# Shaping a nanobody against UPF0346 protein CD29_09455

An arginine stands in a loop just past the end of a helix, offering a binder both its charge and its backbone. It belongs to the target, UPF0346 protein CD29_09455 from Bacillales, and the binder is a 120-residue nanobody. All structures and binding changes here come from computation, with no measurement to confirm them.

Target sequence: MRKSFYHFVLTYRGGDWSDQKSRFAESAFDDHGFPKTSTSFEEISSYIETKADDMLSTSAFDELWDIYRLKYEN

Starting binder: QVQLVESGGGLVQAGGSLRLSCAASGSISDFDNMGWYRQAPGKQREVVATSLDDGTTNYADSVKGRFTISRDNDKNTVDLQMNNLKPEDTADYYCRAQHIDDDGSAYDYWGQGTQVTVSS

Backbone model:
């Protein structure tokens, strides 16, 4: 069963604040509008671009998405 | 209902080793993340090490190479092997477990802590 990107991201909560993945996870958790069930790159990347929230940084998103894709595309 | 119970803390001389263990019991057995945090007197709680259900591990820079986190999903335990201990490692150590359900709700559970004292 494929977990949503949001589910995957939440596993980075509670990490070191120097890690951009941990910061992204905490910000996504605080964002009530974050797509919680999506597995779609297009849907989530469009959401992040439209939201334009500096705390949901593109750099952290790209890093997290690469890990997520490799975990579920193999 | 989830209960986390830590064990293995104590007094040890600098350079020594301790192994902390945390056992989870209750209605949830599939944790997405388990880890160890610590809090020294007058300081904020900090992450020490985390282990995801896929085997991914992360460590604080201050413990890399000295501490090893390991997880046993069959027993619902997470252990922290602490080697080459330093006085700076003196703290209350807390186990944390995170469960994330299918709708994306996240639940954090904390143990009551176990004291580690490293004497010089």
């Amino acid at each position: 069963m494929r977990k949503s990107f949001y589910h995957f991201v939440l596993t980075y909560r509670g990490g070191d604040w120097s890690d951009q993945k941990s910061r992204f996870a905490e910000s996504a958790f605080d964002d009530h509008g974050f797509p919680k069930t999506s597995t779609s790159f297009e849907e989530i990347s469009s959401y992040i671009e439209t939201k334009a929230d500096d705390m949901l940084s593109t750099s952290a998103f790209d890093e997290l998405w690469d890990i997520y894709r490799l975990k579920y595309e193999n | 209902q989830v209960q986390l119970v830590e064990s293995g803390g104590g007094l040890v001389q600098a350079g020594g080793s301790l192994r902390l263990s945390c056992a989870a019991s209750g209605s949830i057995s599939d944790f997405d993340n388990m880890g160890w945090y610590r809090q020294a007197p007058g300081k904020q709680r900090e992450v020490v090490a985390t282990s995801l259900d896929d085997g991914t591990t992360n460590y604080a820079d201050s413990v890399k190479g000295r501490f090893t986190i390991s997880r046993d999903n069959d027993k619902n335990t997470v252990d922290l092997q602490m080697n080459n201990l330093k006085p700076e490692d003196t703290a209350d150590y807390y186990c944390r477990a995170q469960h994330i359900d299918d709708d994306g709700s996240a639940y954090d559970y904390w143990g009551q802590g176990t004291q580690v004292t490293v004497s010089s």

Numbering runs sequentially along each chain, without an antibody scheme. At the start, the binder's CDR1 and CDR3 loops meet the target helix carrying H7, L10 and T11, and CDR3 also reaches the arginine, R13. CDR2 touches the target's K3, T11 and K71, while the framework lies against its G14 to D16. Each trial makes replacements in the baseline, the best design so far.

## CDR2 and the helix end

Q: Does the L52K variant bind more tightly or more loosely than the starting baseline?

A: More tightly, the prediction says. In CDR2, leucine only packs against the target's T11. Lysine keeps that contact, lies against Y12 and hydrogen-bonds to it, so its reach and polar tip probably help. L52K enters the baseline.

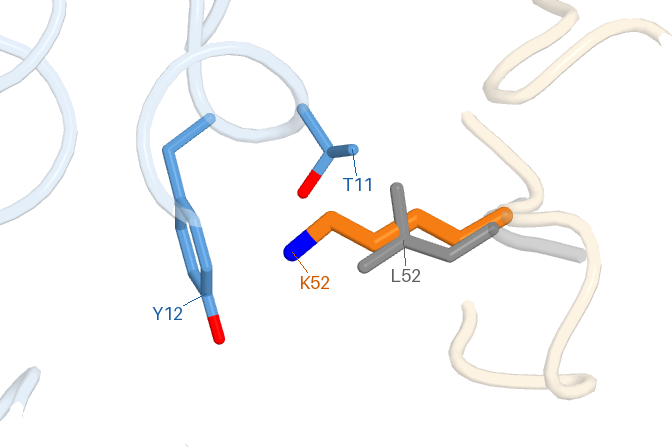
L52K beside target T11 and Y12, with the old side chain gray, the new one orange and target residues blue. Each close-up shows one of several predicted models, with close polar atoms joined by dashes; the text follows the consensus of the predictions, so the two can differ.

Q: Should I expect K52N, D54N and T56W to boost binding?

A: Yes, a boost is predicted, and all three are kept. N52 hydrogen-bonds to the side chain and backbone of target T11. N54 trades a salt bridge with target K71 for hydrogen bonds to K71 and T11, and packs against F8 and Y12. Where threonine had no lasting contact, W56 covers target Y12, G15, D19, K21 and S22 and hydrogen-bonds to D19. The binder's N33 and N58 gain bonds to target backbone, though its D32 leaves K3 and H7 for T11. The credit belongs to the set.

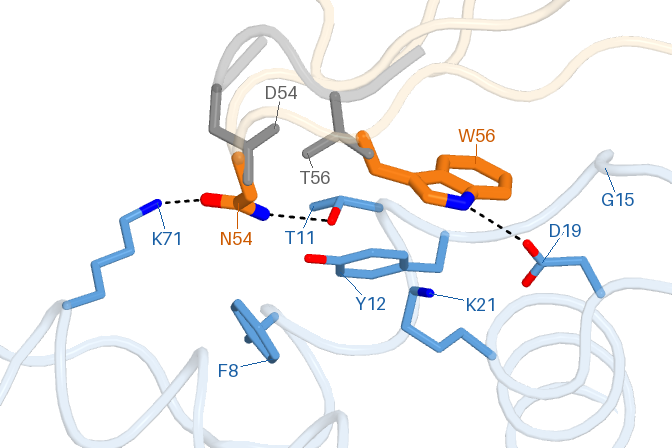
T56W and D54N near target T11, Y12, D19 and K71, with the old binder laid onto the new pose.

Q: What happens to binding with W56Y and D108N?

A: Predicted binding deteriorates sharply, and the baseline stands. No reliable pose emerges. Tyrosine offers a smaller ring than tryptophan, and asparagine cannot keep CDR3's salt bridge from D108 to target R13. Either loss could be responsible.

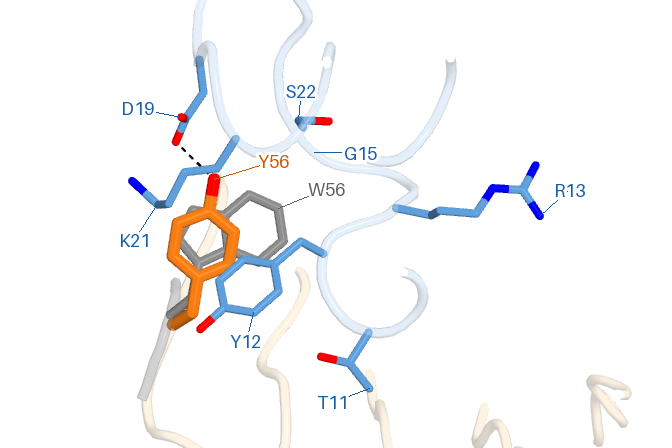
W56Y near target Y12, G15, D19 and K21.

Q: Do W56T and N58S raise binding?

A: They don't; they greatly lower it in the model. Of the tryptophan's broad patch, T56 touches only target Y12. The shorter S58 loses asparagine's hydrogen bonds to target D19 and the D16 backbone. CDR2 seems to need that reach, and both replacements are dropped.

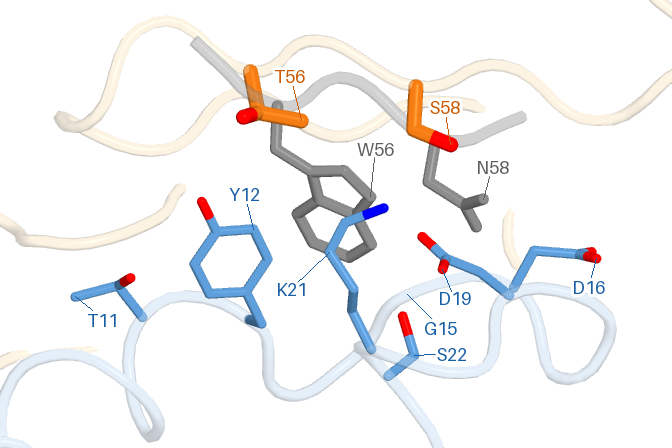
W56T and N58S near target Y12, D16 and D19.

## CDR2, CDR3 and the arginine loop

Q: Could N52L and Q98W cost the binder some grip?

A: Yes, the predicted grip loosens greatly, so neither is kept. The complex cannot be modelled with confidence. Leucine cannot make N52's hydrogen bonds to target T11, and a bulky tryptophan may not fit where CDR3's Q98 bonds to target R13 and the L10 backbone.

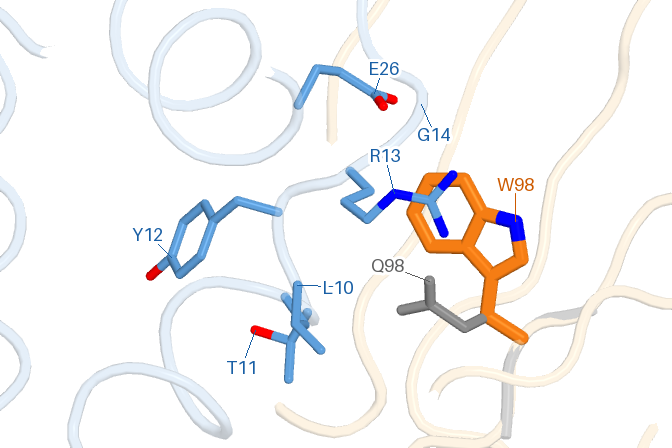
Q98W near target L10 and R13, with the variant laid onto the earlier design's pose.

Q: Where does the variant with N52K, W56F and R96D stand relative to the baseline?

A: Far behind in predicted binding, with no dependable pose. Phenylalanine lacks the ring NH that can bond to target D19, and aspartate lacks the reach of CDR3's R96 toward the target's R13 backbone. Lysine at 52 helps in an earlier setting, so blame is hard to assign.

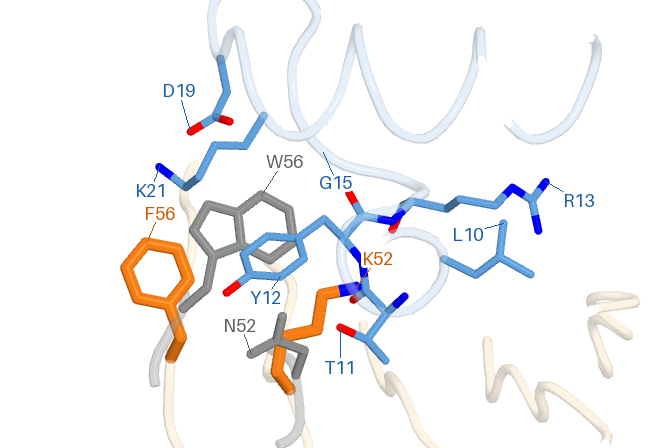
W56F and N52K near target T11, Y12 and D19, with the variant laid onto the earlier design's pose.

Q: Does R96D alone make binding tighter or looser?

A: Much looser, by prediction, and it is discarded. R96 sits near the like-charged target R13, so an acid looks attractive. Yet D96 makes no steady contact, the bond to the R13 backbone disappears and the pose shifts. The binder's N33 and Y37 also lose their bonds to the backbone of target T11, R13 and G14. Arginine may help hold this arrangement together.

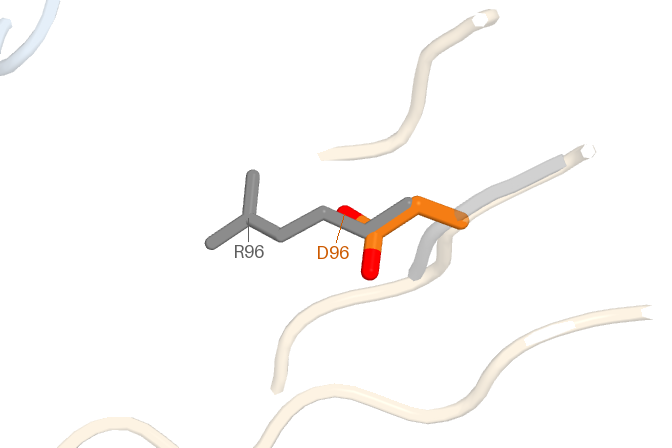
R96D, with the old binder laid onto the new pose and no target residue close enough to draw.

Q: Should I expect a boost from N33H, N54P and R96K?

A: No, expect a steep decline; the model finds no convincing pose, and the baseline stays. The replacements disturb CDR1's N33, bonded to the backbone of target T11 and R13, as well as N54 and R96. Proline cannot donate hydrogen bonds and may bend CDR2, but no single cause is isolated.

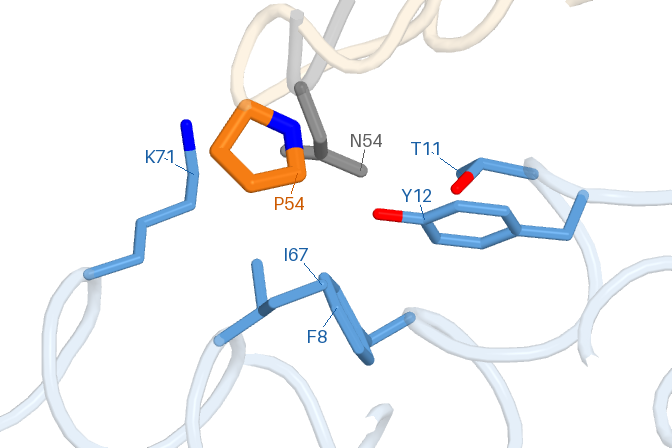
N54P near target F8, T11, Y12 and K71.

## CDR3 and CDR1 along the helix

Q: What happens to binding with D101T?

A: Predicted binding stays about level, and D101 remains. Both side chains merely graze target H7, so this CDR3 charge seems to matter little.

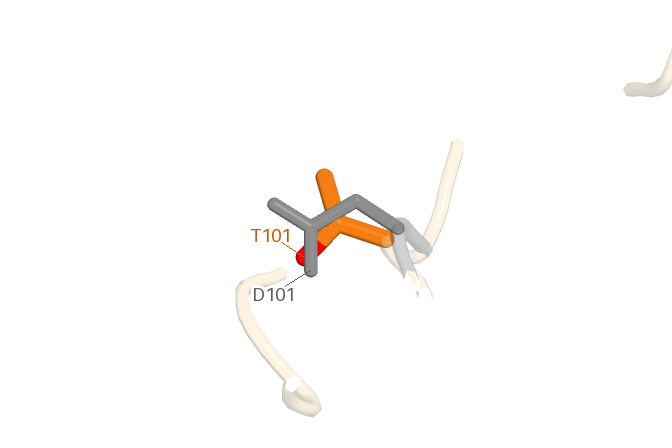
D101T, with no target residue close enough to draw.

Q: Do D30N and G104N raise binding?

A: They do in the prediction, and both join the baseline. In CDR3, G104 only brushes the target. N104 hydrogen-bonds to target S4, H7 and the K36 backbone and packs against Y6, although binder D102 loses its salt bridge with K3. CDR1's position 30 has no stable contact either way, making N104 the likelier contributor, though it is not tested alone.

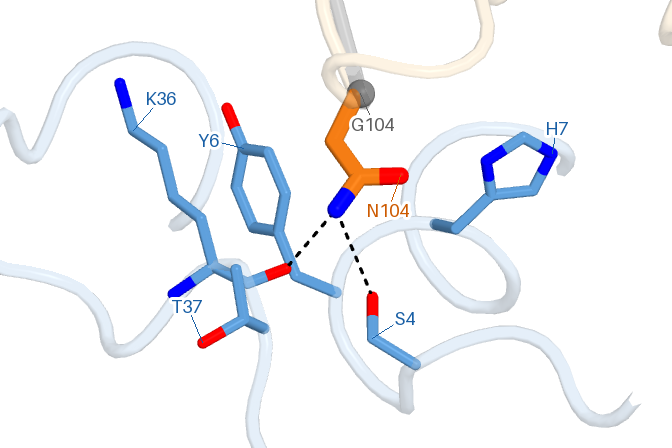
G104N among target S4, Y6, H7 and K36.

Q: Could A106V cost some grip?

A: Yes, the modelled grip loosens, so alanine stays. Both residues rest on target F29, but with valine the binder's N104 loses its bond to target S4. The branched side chain may nudge CDR3 aside.

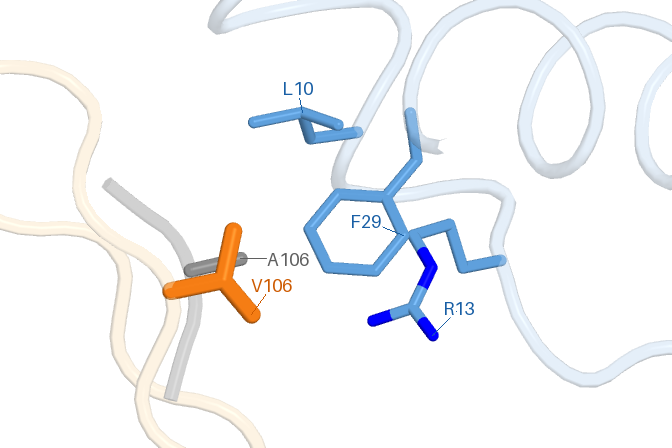
A106V near target L10, R13 and F29.

Q: Where does D32Q stand relative to the baseline?

A: About level in the prediction, and it is not adopted. Either CDR1 residue packs against target T11, a contact that appears not to need a charge. Binder D102 regains its salt bridge to target K3 without clear benefit.

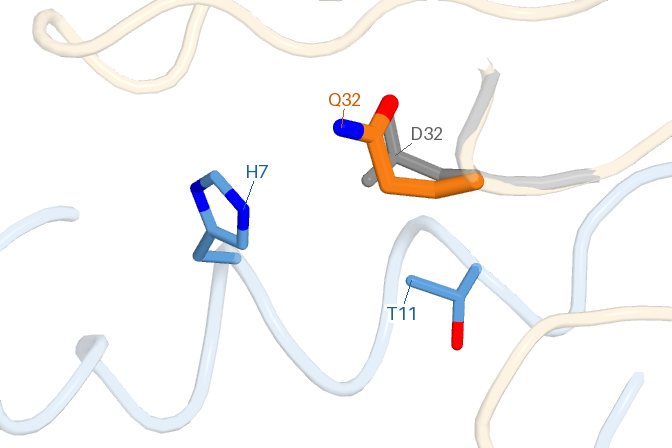
D32Q near target H7 and T11.

Q: Does the variant with Q98R and D102E bind more tightly or more loosely?

A: Far more loosely, as computed, and it is set aside. R98 gives up glutamine's bonds to target R13 and the L10 backbone, and hardly meets R13, perhaps through charge repulsion. E102 loses an already faint contact with target K3. The binder's A106 also leaves target F29.

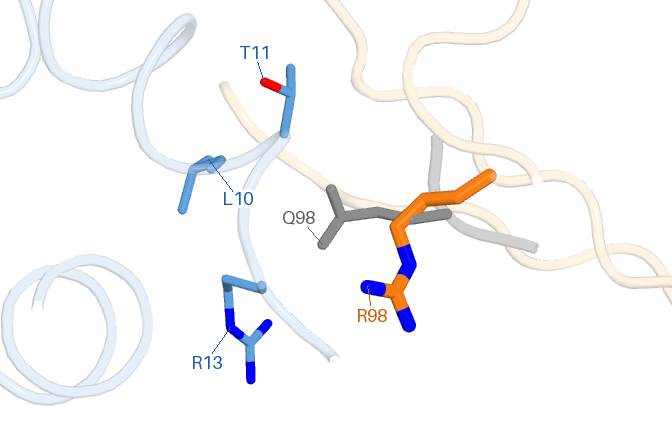
Q98R near target L10, T11 and R13.

## Across the CDR2 and CDR3 contacts

Q: Should I expect W56T and N104L to boost binding?

A: No, a large decline is predicted, and neither is retained. T56 hydrogen-bonds to target Y12 but leaves the rest of the tryptophan's patch. L104 packs against target Y6, H7 and K36 without asparagine's hydrogen bonds. Both ends of the interface give something up.

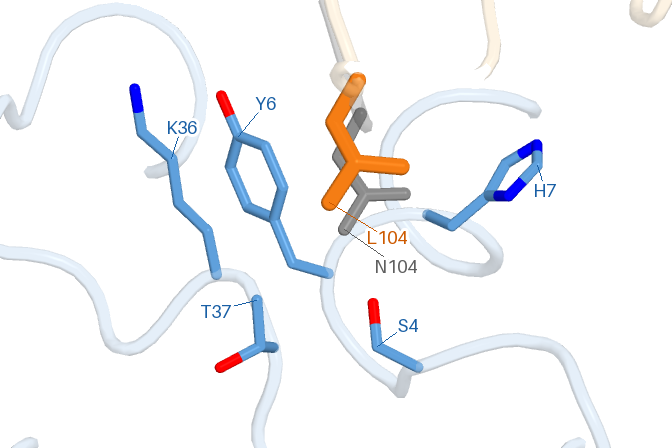
N104L among target S4, Y6, H7 and K36.

Q: What happens to binding with N54D and W56T?

A: It deteriorates greatly in the model, leaving the baseline unchanged. D54 restores the salt bridge to target K71 but loses F8, T11 and Y12, and T56 scarcely reaches Y12. Binder N33 and N52 each lose a bond to target backbone. The salt bridge apparently cannot make up for these losses.

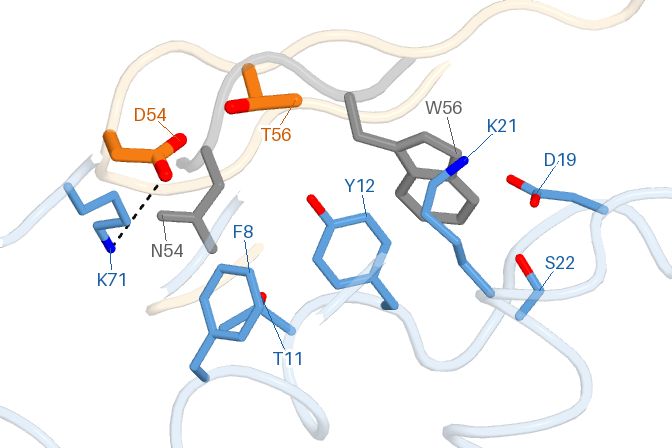
W56T and N54D near target F8, Y12, D19 and K71.

Q: Do N52L, N54I and N58L raise binding?

A: They don't; predicted binding falls steeply, with no trustworthy pose, and the asparagines stay. These hydrophobic side chains cannot reproduce CDR2's hydrogen bonds to target T11, K71, D16 and D19, which plausibly explains the result.

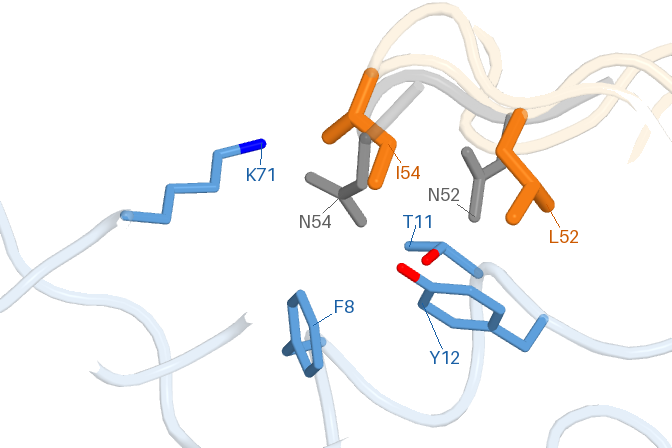
N54I and N52L near target F8, T11, Y12 and K71, with the variant laid onto the earlier design's pose.

Q: Could R96Q cost some grip?

A: Yes, a great deal by prediction, so R96 remains. In this baseline, its only notable contact is the nearby like charge of target R13. Glutamine removes that and makes no steady contact. The contacts do not explain the drop; arginine may support the binder's own shape.

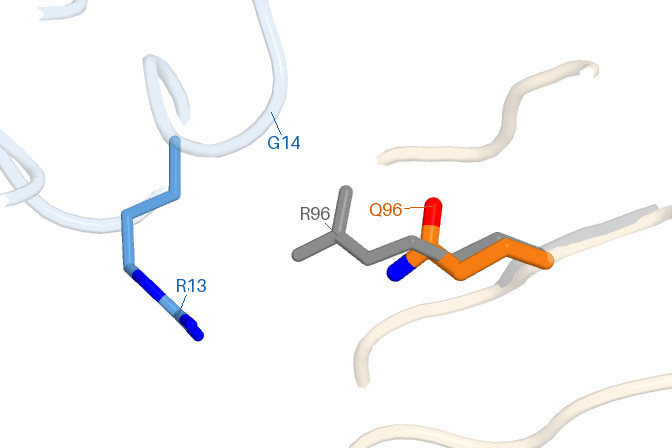
R96Q near target R13 and G14.

Q: Where does the variant with D32E, I100L and N104I stand?

A: Far behind the baseline in predicted binding. E32 still packs against target T11, but CDR3's L100 loses T11 while keeping H7 and L10. I104 touches target Y6 and H7 without hydrogen bonds. Either CDR3 change may account for the decline.

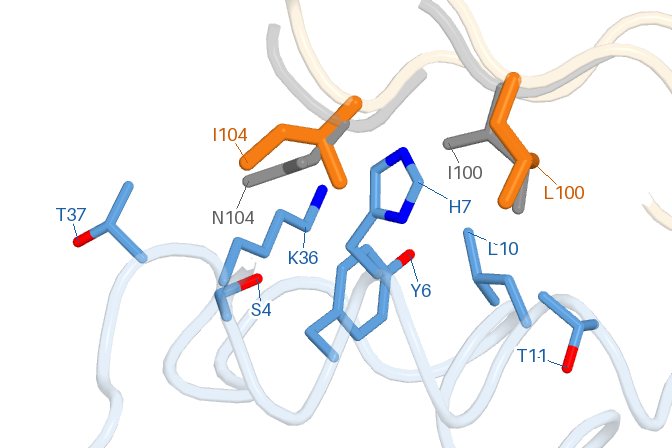
N104I and I100L near target Y6, H7, L10 and T11.

Q: Does I100F make binding tighter or looser?

A: Much looser, the model predicts, and it is rejected. Phenylalanine touches the same target H7, L10 and T11 as isoleucine, but the binder loses N104's bond to S4 and D108's salt bridge with R13. The larger ring probably displaces CDR3.

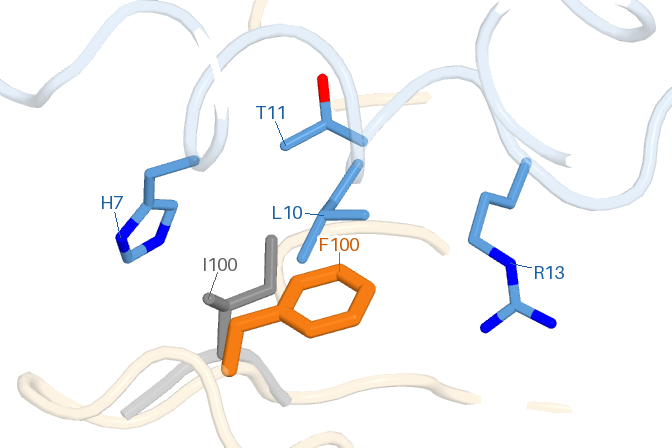
I100F near target H7, L10, T11 and R13.

## The whole interface

The best design overall carries D30N, L52N, D54N, T56W and G104N. Its modelled interface is confident, and it is predicted to bind far better than the start.

Final binder: QVQLVESGGGLVQAGGSLRLSCAASGSISNFDNMGWYRQAPGKQREVVATSNDNGWTNYADSVKGRFTISRDNDKNTVDLQMNNLKPEDTADYYCRAQHIDDDNSAYDYWGQGTQVTVSS

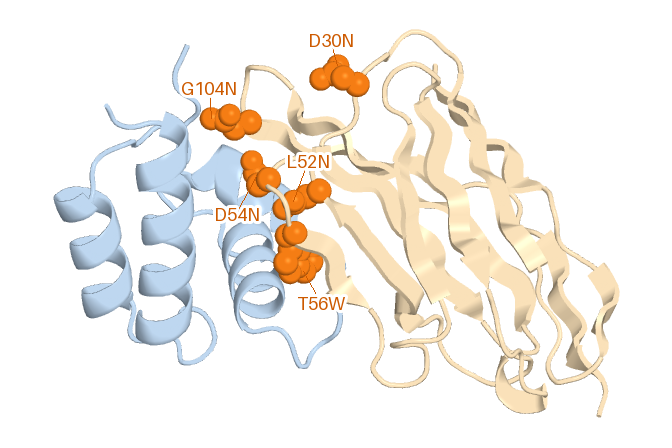
The final complex, target pale blue and binder pale orange, with side chains that differ from the start as orange spheres.

The predictions favor a binder that hydrogen-bonds along the target's backbone from L10 to D16, using N33, Y37, N52, N58 and Q98. They favor asparagine at 54 between target T11 and K71, a broad tryptophan at 56 over Y12 and D19, and asparagine at 104 beside S4, H7 and K36. Several of these preferences rest on combined replacements.

In CDR3, the favored fit keeps isoleucine at 100 against the helix, a small alanine at 106 against target F29, and both R96 and D108 near target R13. Positions 32 and 101 tolerate the neutral polar residues tried. The predictions advise against shrinking W56, swapping the hydrogen-bonding amides for hydrophobic groups, adding bulk at 100 or 106, or removing R96 just because its charge looks unfavorable.